Substitutions in a nanobody against a response regulator receiver domain

The target is a response regulator receiver domain-containing protein from Tepidamorphaceae.

Target sequence: MFHVVEDDAAVADALVLMLREFDHEVRSYPDAEEFLREARLAGSDTVIVDLALPGMGGGELVRFLETIADPPRVVVISGEPQGELDRHLEGLPKLPVIRKPVDVEDLRRLF

Starting nanobody, numbered sequentially along the chain: EVQLVESGGGVVQPGGSLRLSCVASRIDISNHIMAWYRQTPGNQRDWLATIKNPASIAYADSVKGRFTVSRDNAKNTVYLQMNSLRPEDTALYYCRDIDEGYWGQGTLVTVSS

Predicted starting complex, target first:
């Protein structure tokens, strides 16, 4: 199952539609807090996180997810300059990163 | 009725420390994700820290290294230890039960020389 954490509704809707084109079950969340409240994570799940979230930031959500028991697969999406991206991901294991705008081929490479 | 009650706010000089408490009643928070936020007048609430357990904690960059979140499940309580306080830390501080969406009423922290 895929979880999409993205505050831009148009981006979230596009990601949901693209993932469903690949026959994946997907849910979206407008921020990290709603994701943490509503998601029922399994270790086989994938979480797609936008770094630019209101409230709890995406980088902090990624770091938090690495600390839980049976952590999910994490994929980062970002429209930020490379320097900001590197700063957000500092100290983390190498993660798949997709630069905005996201297209179908970016998602295909994750499977 | 479910309540989250923050306490421990007050007036402190720059560089000082305060310890905030959030006591939950009529809800068991032992397995819940809890968080701290703050708000200045005219602004939205800023996220500060989230805790599930001692190994699963996250902090906002603005407070990392200065604030420490912890919990005592036997007391149904979450804490925020705030060190090296600065005037920009002046705000109303809230705890939140992320699992259920409850908010506390807030405790005021004023940092001024």
């Amino acid at each position: 199952m895929f979880h999409v954490v993205e505050d831009d509704a148009a981006v979230a809707d596009a990601l949901v539609l693209m993932l469903r084109e690949f026959d994946h079950e997907v849910r979206s969340y407008p921020d990290a807090e709603e994701f943490l409240r509503e998601a029922r994570l399994a270790g086989s799940d994938t979480v797609i996180v936008d770094l630019a979230l209101p409230g709890m930031g995406g980088g902090e959500l990624v770091r938090f997810l690495e600390t839980i028991a049976d952590p999910p697969r994490v994929v980062v999406i970002s429209g930020e300059p490379q320097g900001e991206l590197d700063r957000h991901l500092e100290g983390l294991p190498k993660l798949p990163v997709i630069r905005k705008p996201v297209d179908v081929e970016d998602l295909r490479r994750l499977f | 009725e479910v309540q989250l009650v923050e306490s421990g706010g007050g007036v402190v000089q720059p560089g000082g420390s305060l310890r905030l408490s959030c006591v939950a009643s009529r809800i068991d928070i032992s397995n819940h994700i809890m968080a701290w936020y703050r708000q200045t007048p005219g602004n939205q609430r800023d996220w500060l820290a989230t805790i599930k357990n001692p190994a699963s904690i996250a902090y906002a960059d603005s407070v990392k290294g200065r604030f420490t979140v912890s919990r005592d499940n036997a007391k149904n309580t979450v804490y925020l230890q705030m060190n090296s306080l600065r005037p920009e830390d002046t705000a109303l501080y809230y705890c939140r039960d992320i699992d259920e969406g409850y908010w506390g009423q807030g405790t005021l922290v004023t940092v001024s020389s």

All structures and outcomes here are computed predictions, and none has been tested by experiment.

The nanobody's I98 lies in CDR3 and has no reliable contacts, because the starting design cannot be placed confidently on the target. What happens to binding with I98L?

Prediction: Binding decreases. The mutant cannot be placed either, so no contacts explain the difference. The starting design remains the current lead.

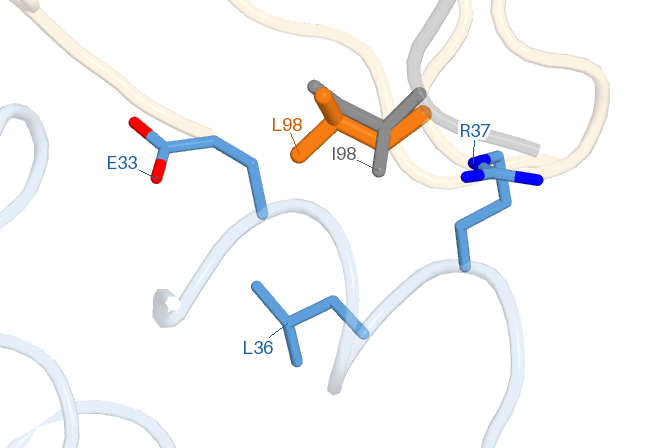
I98L near target E33, L36 and R37, with the old side chain in gray, the new one in orange and target residues in blue. These views use one predicted model apiece and draw its polar contacts as dashes; only those that persist from model to model count as bonds in the text.

The next CDR3 residue, D99, likewise has no defined partner. Does the D99S mutant bind the target more tightly than the current lead?

Prediction: Yes, it binds more tightly, and D99S is carried forward. The nanobody now takes a defined position, with S99 just brushing target R37. So light a contact explains little, though shedding a negative charge may help in the vicinity of target E33.

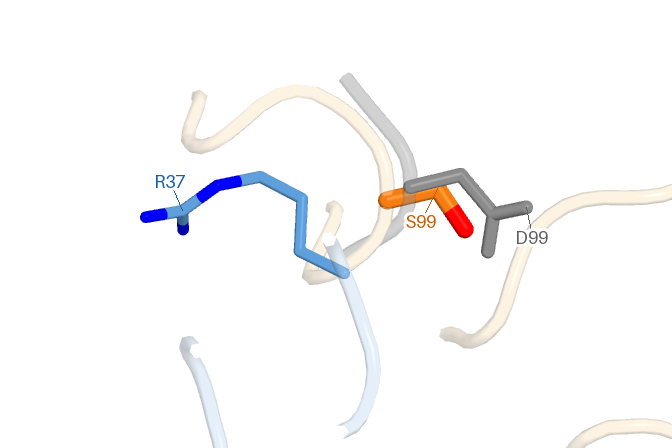
D99S beside target R37.

In CDR2, A55 grazes target T67, while S56 packs against target F64 and hydrogen-bonds to the backbone of T67. Would A55D with S56V make binding worse or better?

Prediction: Worse. D55 still only grazes T67, and V56 rests against F64 and T67 without the hydrogen bond. Losing the serine hydroxyl or adding a charge could be responsible, but the pair does not separate the two.

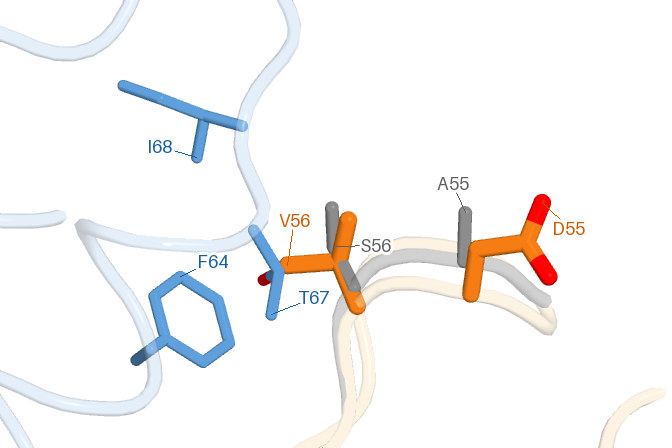
S56V and A55D with target F64, T67 and I68.

In the current lead, I98 of CDR3 lies against E33 on a target helix. Would the I98F mutant be preferred for engaging the target?

Prediction: No, the current lead binds far better. The mutant loses its defined placement. Since leucine also fared worse in the starting design, this position may favor the shape of isoleucine, which branches close to the backbone.

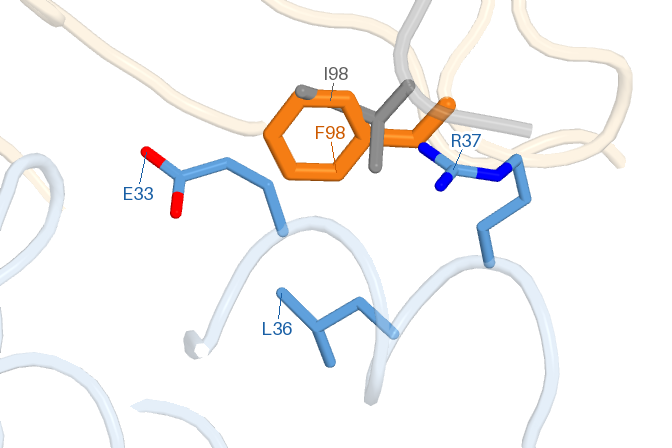
I98F with target E33, L36 and R37.

I33 of CDR1 packs against target L36, and Y59 of CDR2 lightly touches target E60. What happens to binding when I33L and Y59W are introduced together?

Prediction: Binding decreases sharply. No dependable arrangement of the complex emerges. Altered branching beside L36 or a larger ring beside E60 might spoil the fit, and neither can be blamed alone.

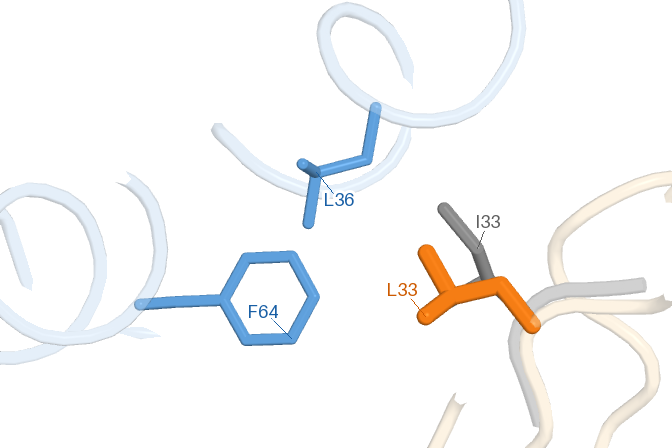
I33L with target L36 and F64.

I57 of CDR2 makes only glancing contact with target F64 and T67. Does the I57L mutant bind more tightly than the current lead?

Prediction: No, binding is essentially unchanged, and I57 stays. Leucine skims the same residues, which suggests that branching matters little for a side chain so loosely engaged.

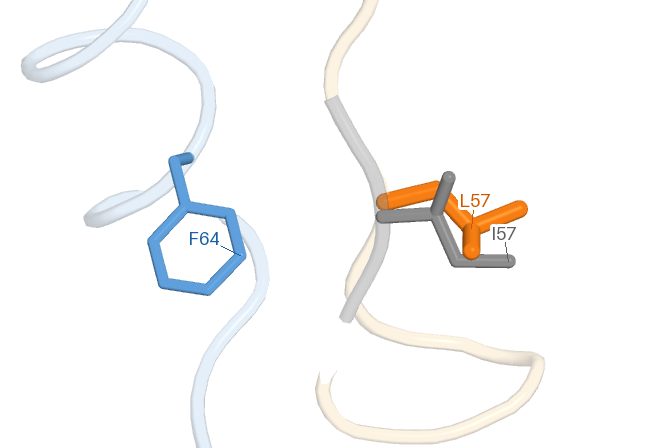
I57L beside target F64.

The nanobody's I33 rests on target L36, and its S56 contacts target F64 and hydrogen-bonds to the T67 backbone. Hypothetically, would I33V with S56T make binding worse or better?

Prediction: Much worse. The mutant has no reliable binding position. Valine shortens a hydrophobic contact, while threonine keeps the hydroxyl but adds a methyl group that might disturb its orientation. Either could contribute, conservative as both look.

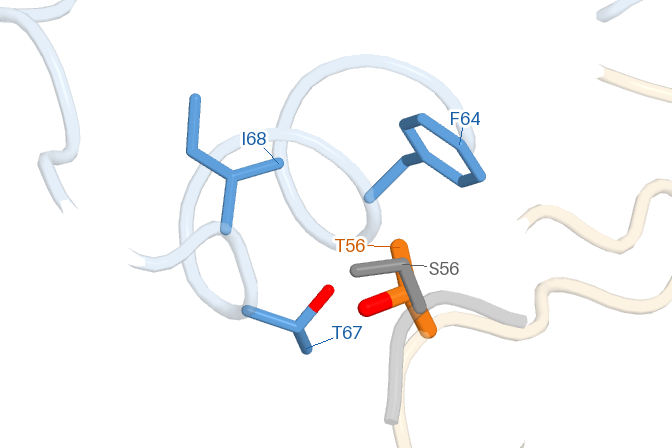
S56T with target F64, T67 and I68.

Within CDR2, A55 brushes target T67 and A58 sits against target F64. Would a mutant carrying A55E and A58S be preferred over the current lead?

Prediction: No, the current lead binds far better. The mutant's contacts cannot be assigned with confidence. A polar hydroxyl may suit the F64 ring poorly, although the new charge at position 55 could also be costly.

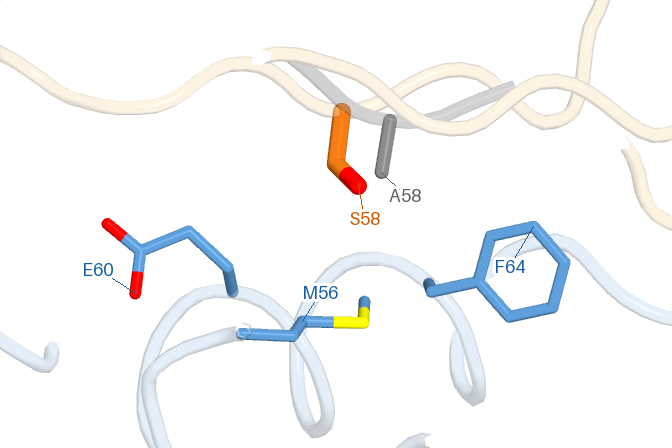
A58S with target M56, E60 and F64.

S56 of CDR2 has a small side chain that meets target F64 and hydrogen-bonds to the T67 backbone. What happens to binding with S56Y?

Prediction: Binding decreases. Y56 packs against F64 and T67, but the hydrogen bond goes, and the nanobody's T50 and A58 both lose their packing on F64. The bulky ring probably makes its own contacts at its neighbors' expense.

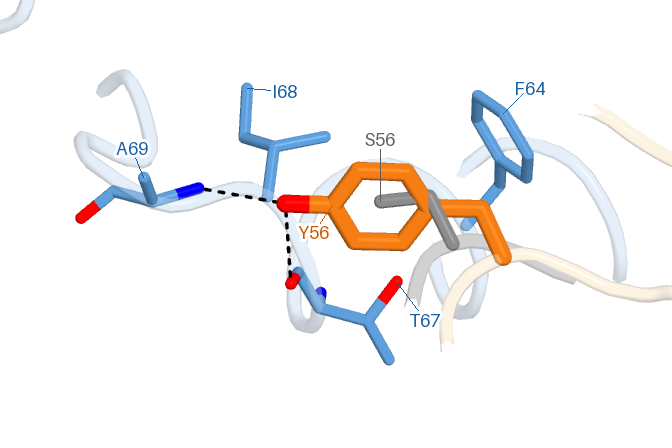
S56Y with target F64, T67, I68 and A69.

In CDR2, A58 leans on target F64 and Y59 skims target E60. Does the mutant with A58H and Y59R bind more tightly than the current lead?

Prediction: No, binding is much weaker. Arginine could in principle pair with E60, but no trustworthy complex appears. Histidine may be too large or polar beside F64, though its effect is not isolated.

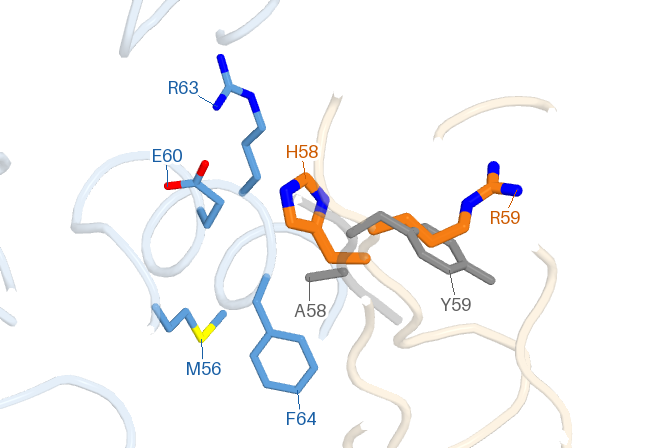
A58H and Y59R with target M56, E60, R63 and F64.

The nanobody's A58 offers target F64 only a methyl side chain. Would A58L alone make binding worse or better?

Prediction: Much worse. The nanobody no longer settles into a clear position. Leucine keeps the site hydrophobic, so its length or shape is the likely problem.

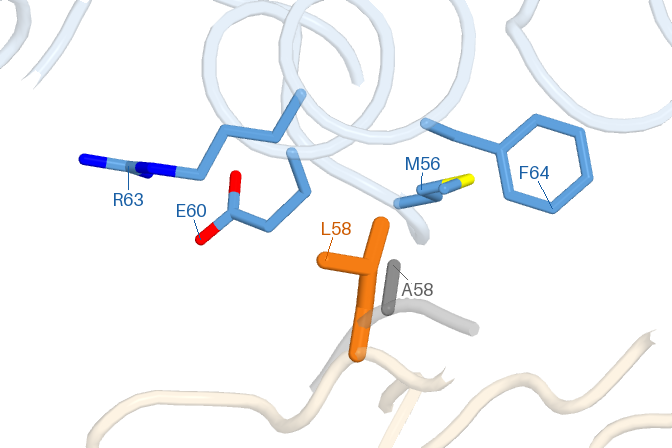
A58L with target M56, E60, R63 and F64.

A58 of CDR2 contacts target F64, while S99 of CDR3 just reaches target R37. Would a mutant with A58R and S99P be preferred for engaging the target?

Prediction: No, the current lead binds far better. The mutant's placement is uncertain. A long, positive arginine may crowd the target helix near R63, and proline may distort the CDR3 backbone.

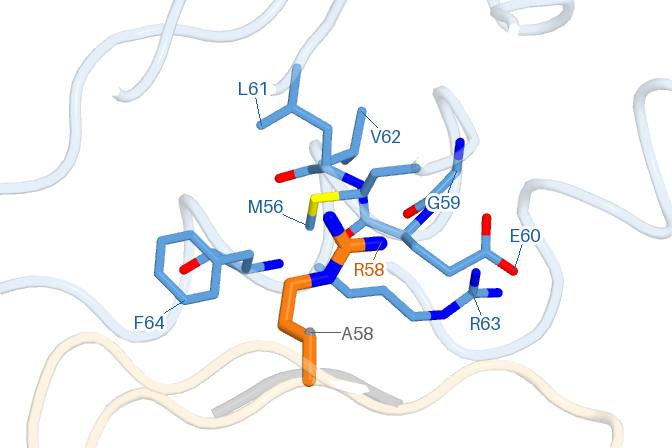
A58R laid onto the earlier design's pose, with target residues including M56, E60, R63 and F64.

Both S56 and A58 of CDR2 pack against target F64, and S56 also hydrogen-bonds to the T67 backbone. What happens to binding when S56V and A58V are combined?

Prediction: Binding increases greatly, and both substitutions join D99S in the current lead. V56 packs against target F64, T67 and I68, V58 meets R63 and F64, and the nanobody's K52 now reaches F64 too. Broader nonpolar packing appears to outweigh the lost hydrogen bond, with compact valine perhaps fitting at position 58 where leucine does not. S56V fared worse when paired with A55D, and A58V is not tried alone, so the credit belongs to the pair.

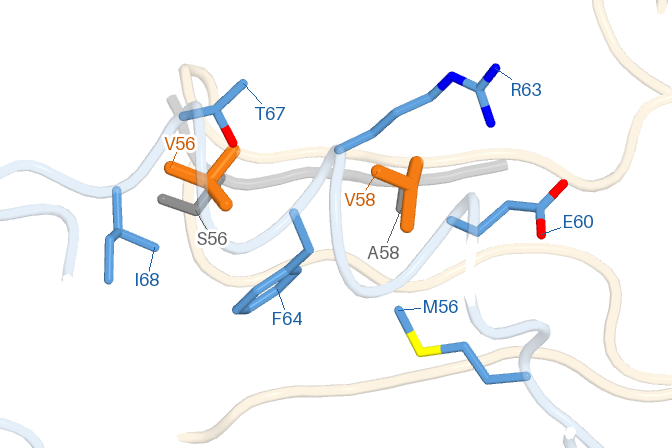
S56V and A58V with target M56, E60, R63, F64, T67 and I68.

N31 of CDR1 has no consistent target contact, and G101 of CDR3 only grazes target R37. Does the mutant with N31D and G101N bind more tightly than the current lead?

Prediction: Yes, it binds more tightly, and both substitutions are kept. N101 packs against R37, while D31 still has no steady partner. The nanobody's R96 gains packing against target E33, and its I98 loses packing against target L36. A side chain at position 101 plausibly helps CDR3 settle on this helix, but a longer-range charge effect from D31 cannot be excluded.

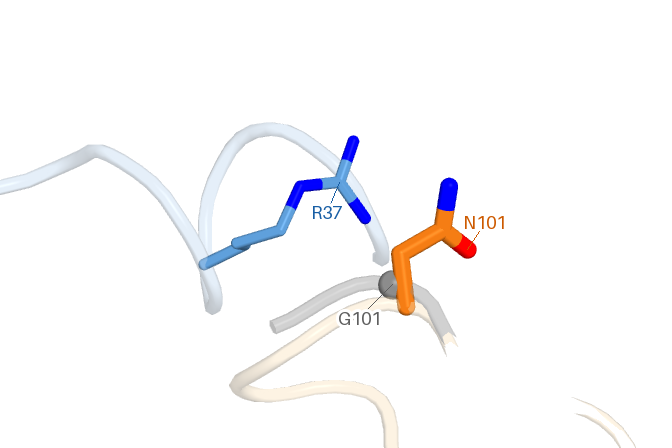
G101N beside target R37.

T50 of CDR2 is among the residues packed around target F64. Hypothetically, would T50F make binding worse or better?

Prediction: Much worse. No convincing placement remains. Aromatic rings can stack favorably, but the space around F64 is probably too full to admit another.

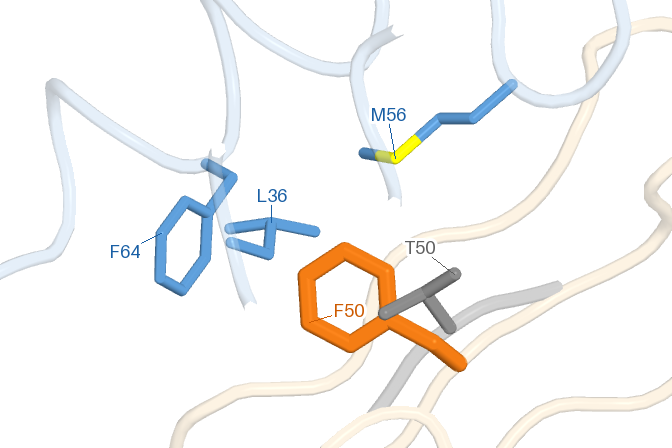
T50F with target L36, M56 and F64.

I33 of CDR1 now spans target L36 and F64, while S99 of CDR3 brushes target R37. Would a mutant with I33V and S99I be preferred over the current lead?

Prediction: No, the current lead binds better. V33 keeps F64 but loses L36, and I99 makes only faint contact with L36 and R37. The shorter reach of valine is a likely cause, though S99I may share the blame.

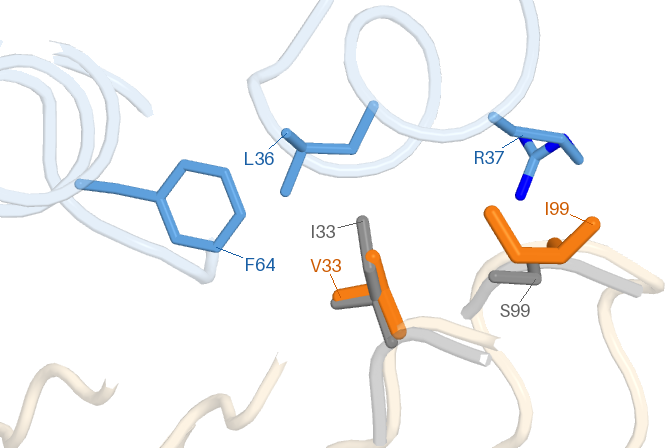
I33V and S99I with target L36, R37 and F64.

The best design overall carries N31D, S56V, A58V, D99S and G101N. It has a confidently modelled interface and is predicted to bind far better than the start.

Final sequence: EVQLVESGGGVVQPGGSLRLSCVASRIDISDHIMAWYRQTPGNQRDWLATIKNPAVIVYADSVKGRFTVSRDNAKNTVYLQMNSLRPEDTALYYCRDISENYWGQGTLVTVSS

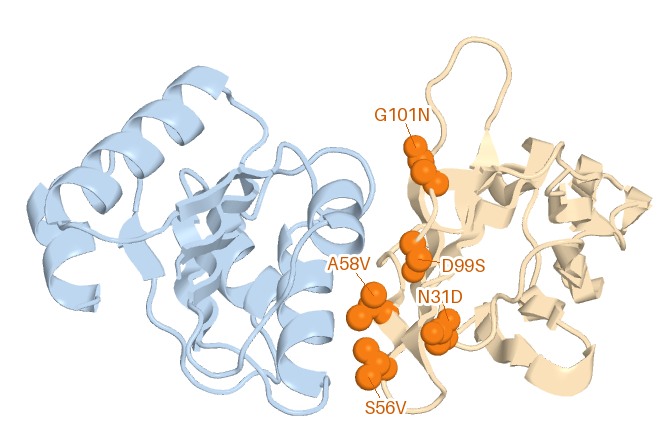
The final complex, with the target in pale blue, the nanobody in pale orange and side chains that differ from the start as orange spheres.

The predictions favor a binder that surrounds target F64 closely, here using I33, T50, K52, V56 and V58. Compact hydrophobic side chains do best as a pair at binder positions 56 and 58, with V56 extending to target T67 and I68, and V58 to E60 and R63. Position 50 favors threonine over a large ring, and isoleucine at 33 appears to have the reach to bridge target L36 and F64.

On the target helix bearing E33 and R37, the favored design packs R96 and I98 against E33 and N101 against R37, with neutral serine preferred to aspartate at position 99. The nanobody framework also contributes: Y37 hydrogen-bonds to target E33, W47 covers target G55, M56 and E60, and D61 forms a salt bridge with target R87. Binder D61, K64 and R96 lie near like charges on target E60, R63 and R37 respectively, and whether relieving these would help is unexplored.

The predictions argue against aromatic bulk at binder positions 50, 56 and 98, and against leucine at 58 or 98. Polar or charged residues at 58, acidic ones at 55 and replacements at 33 or 59 also look unfavorable, with less certainty because they occur only in paired substitutions.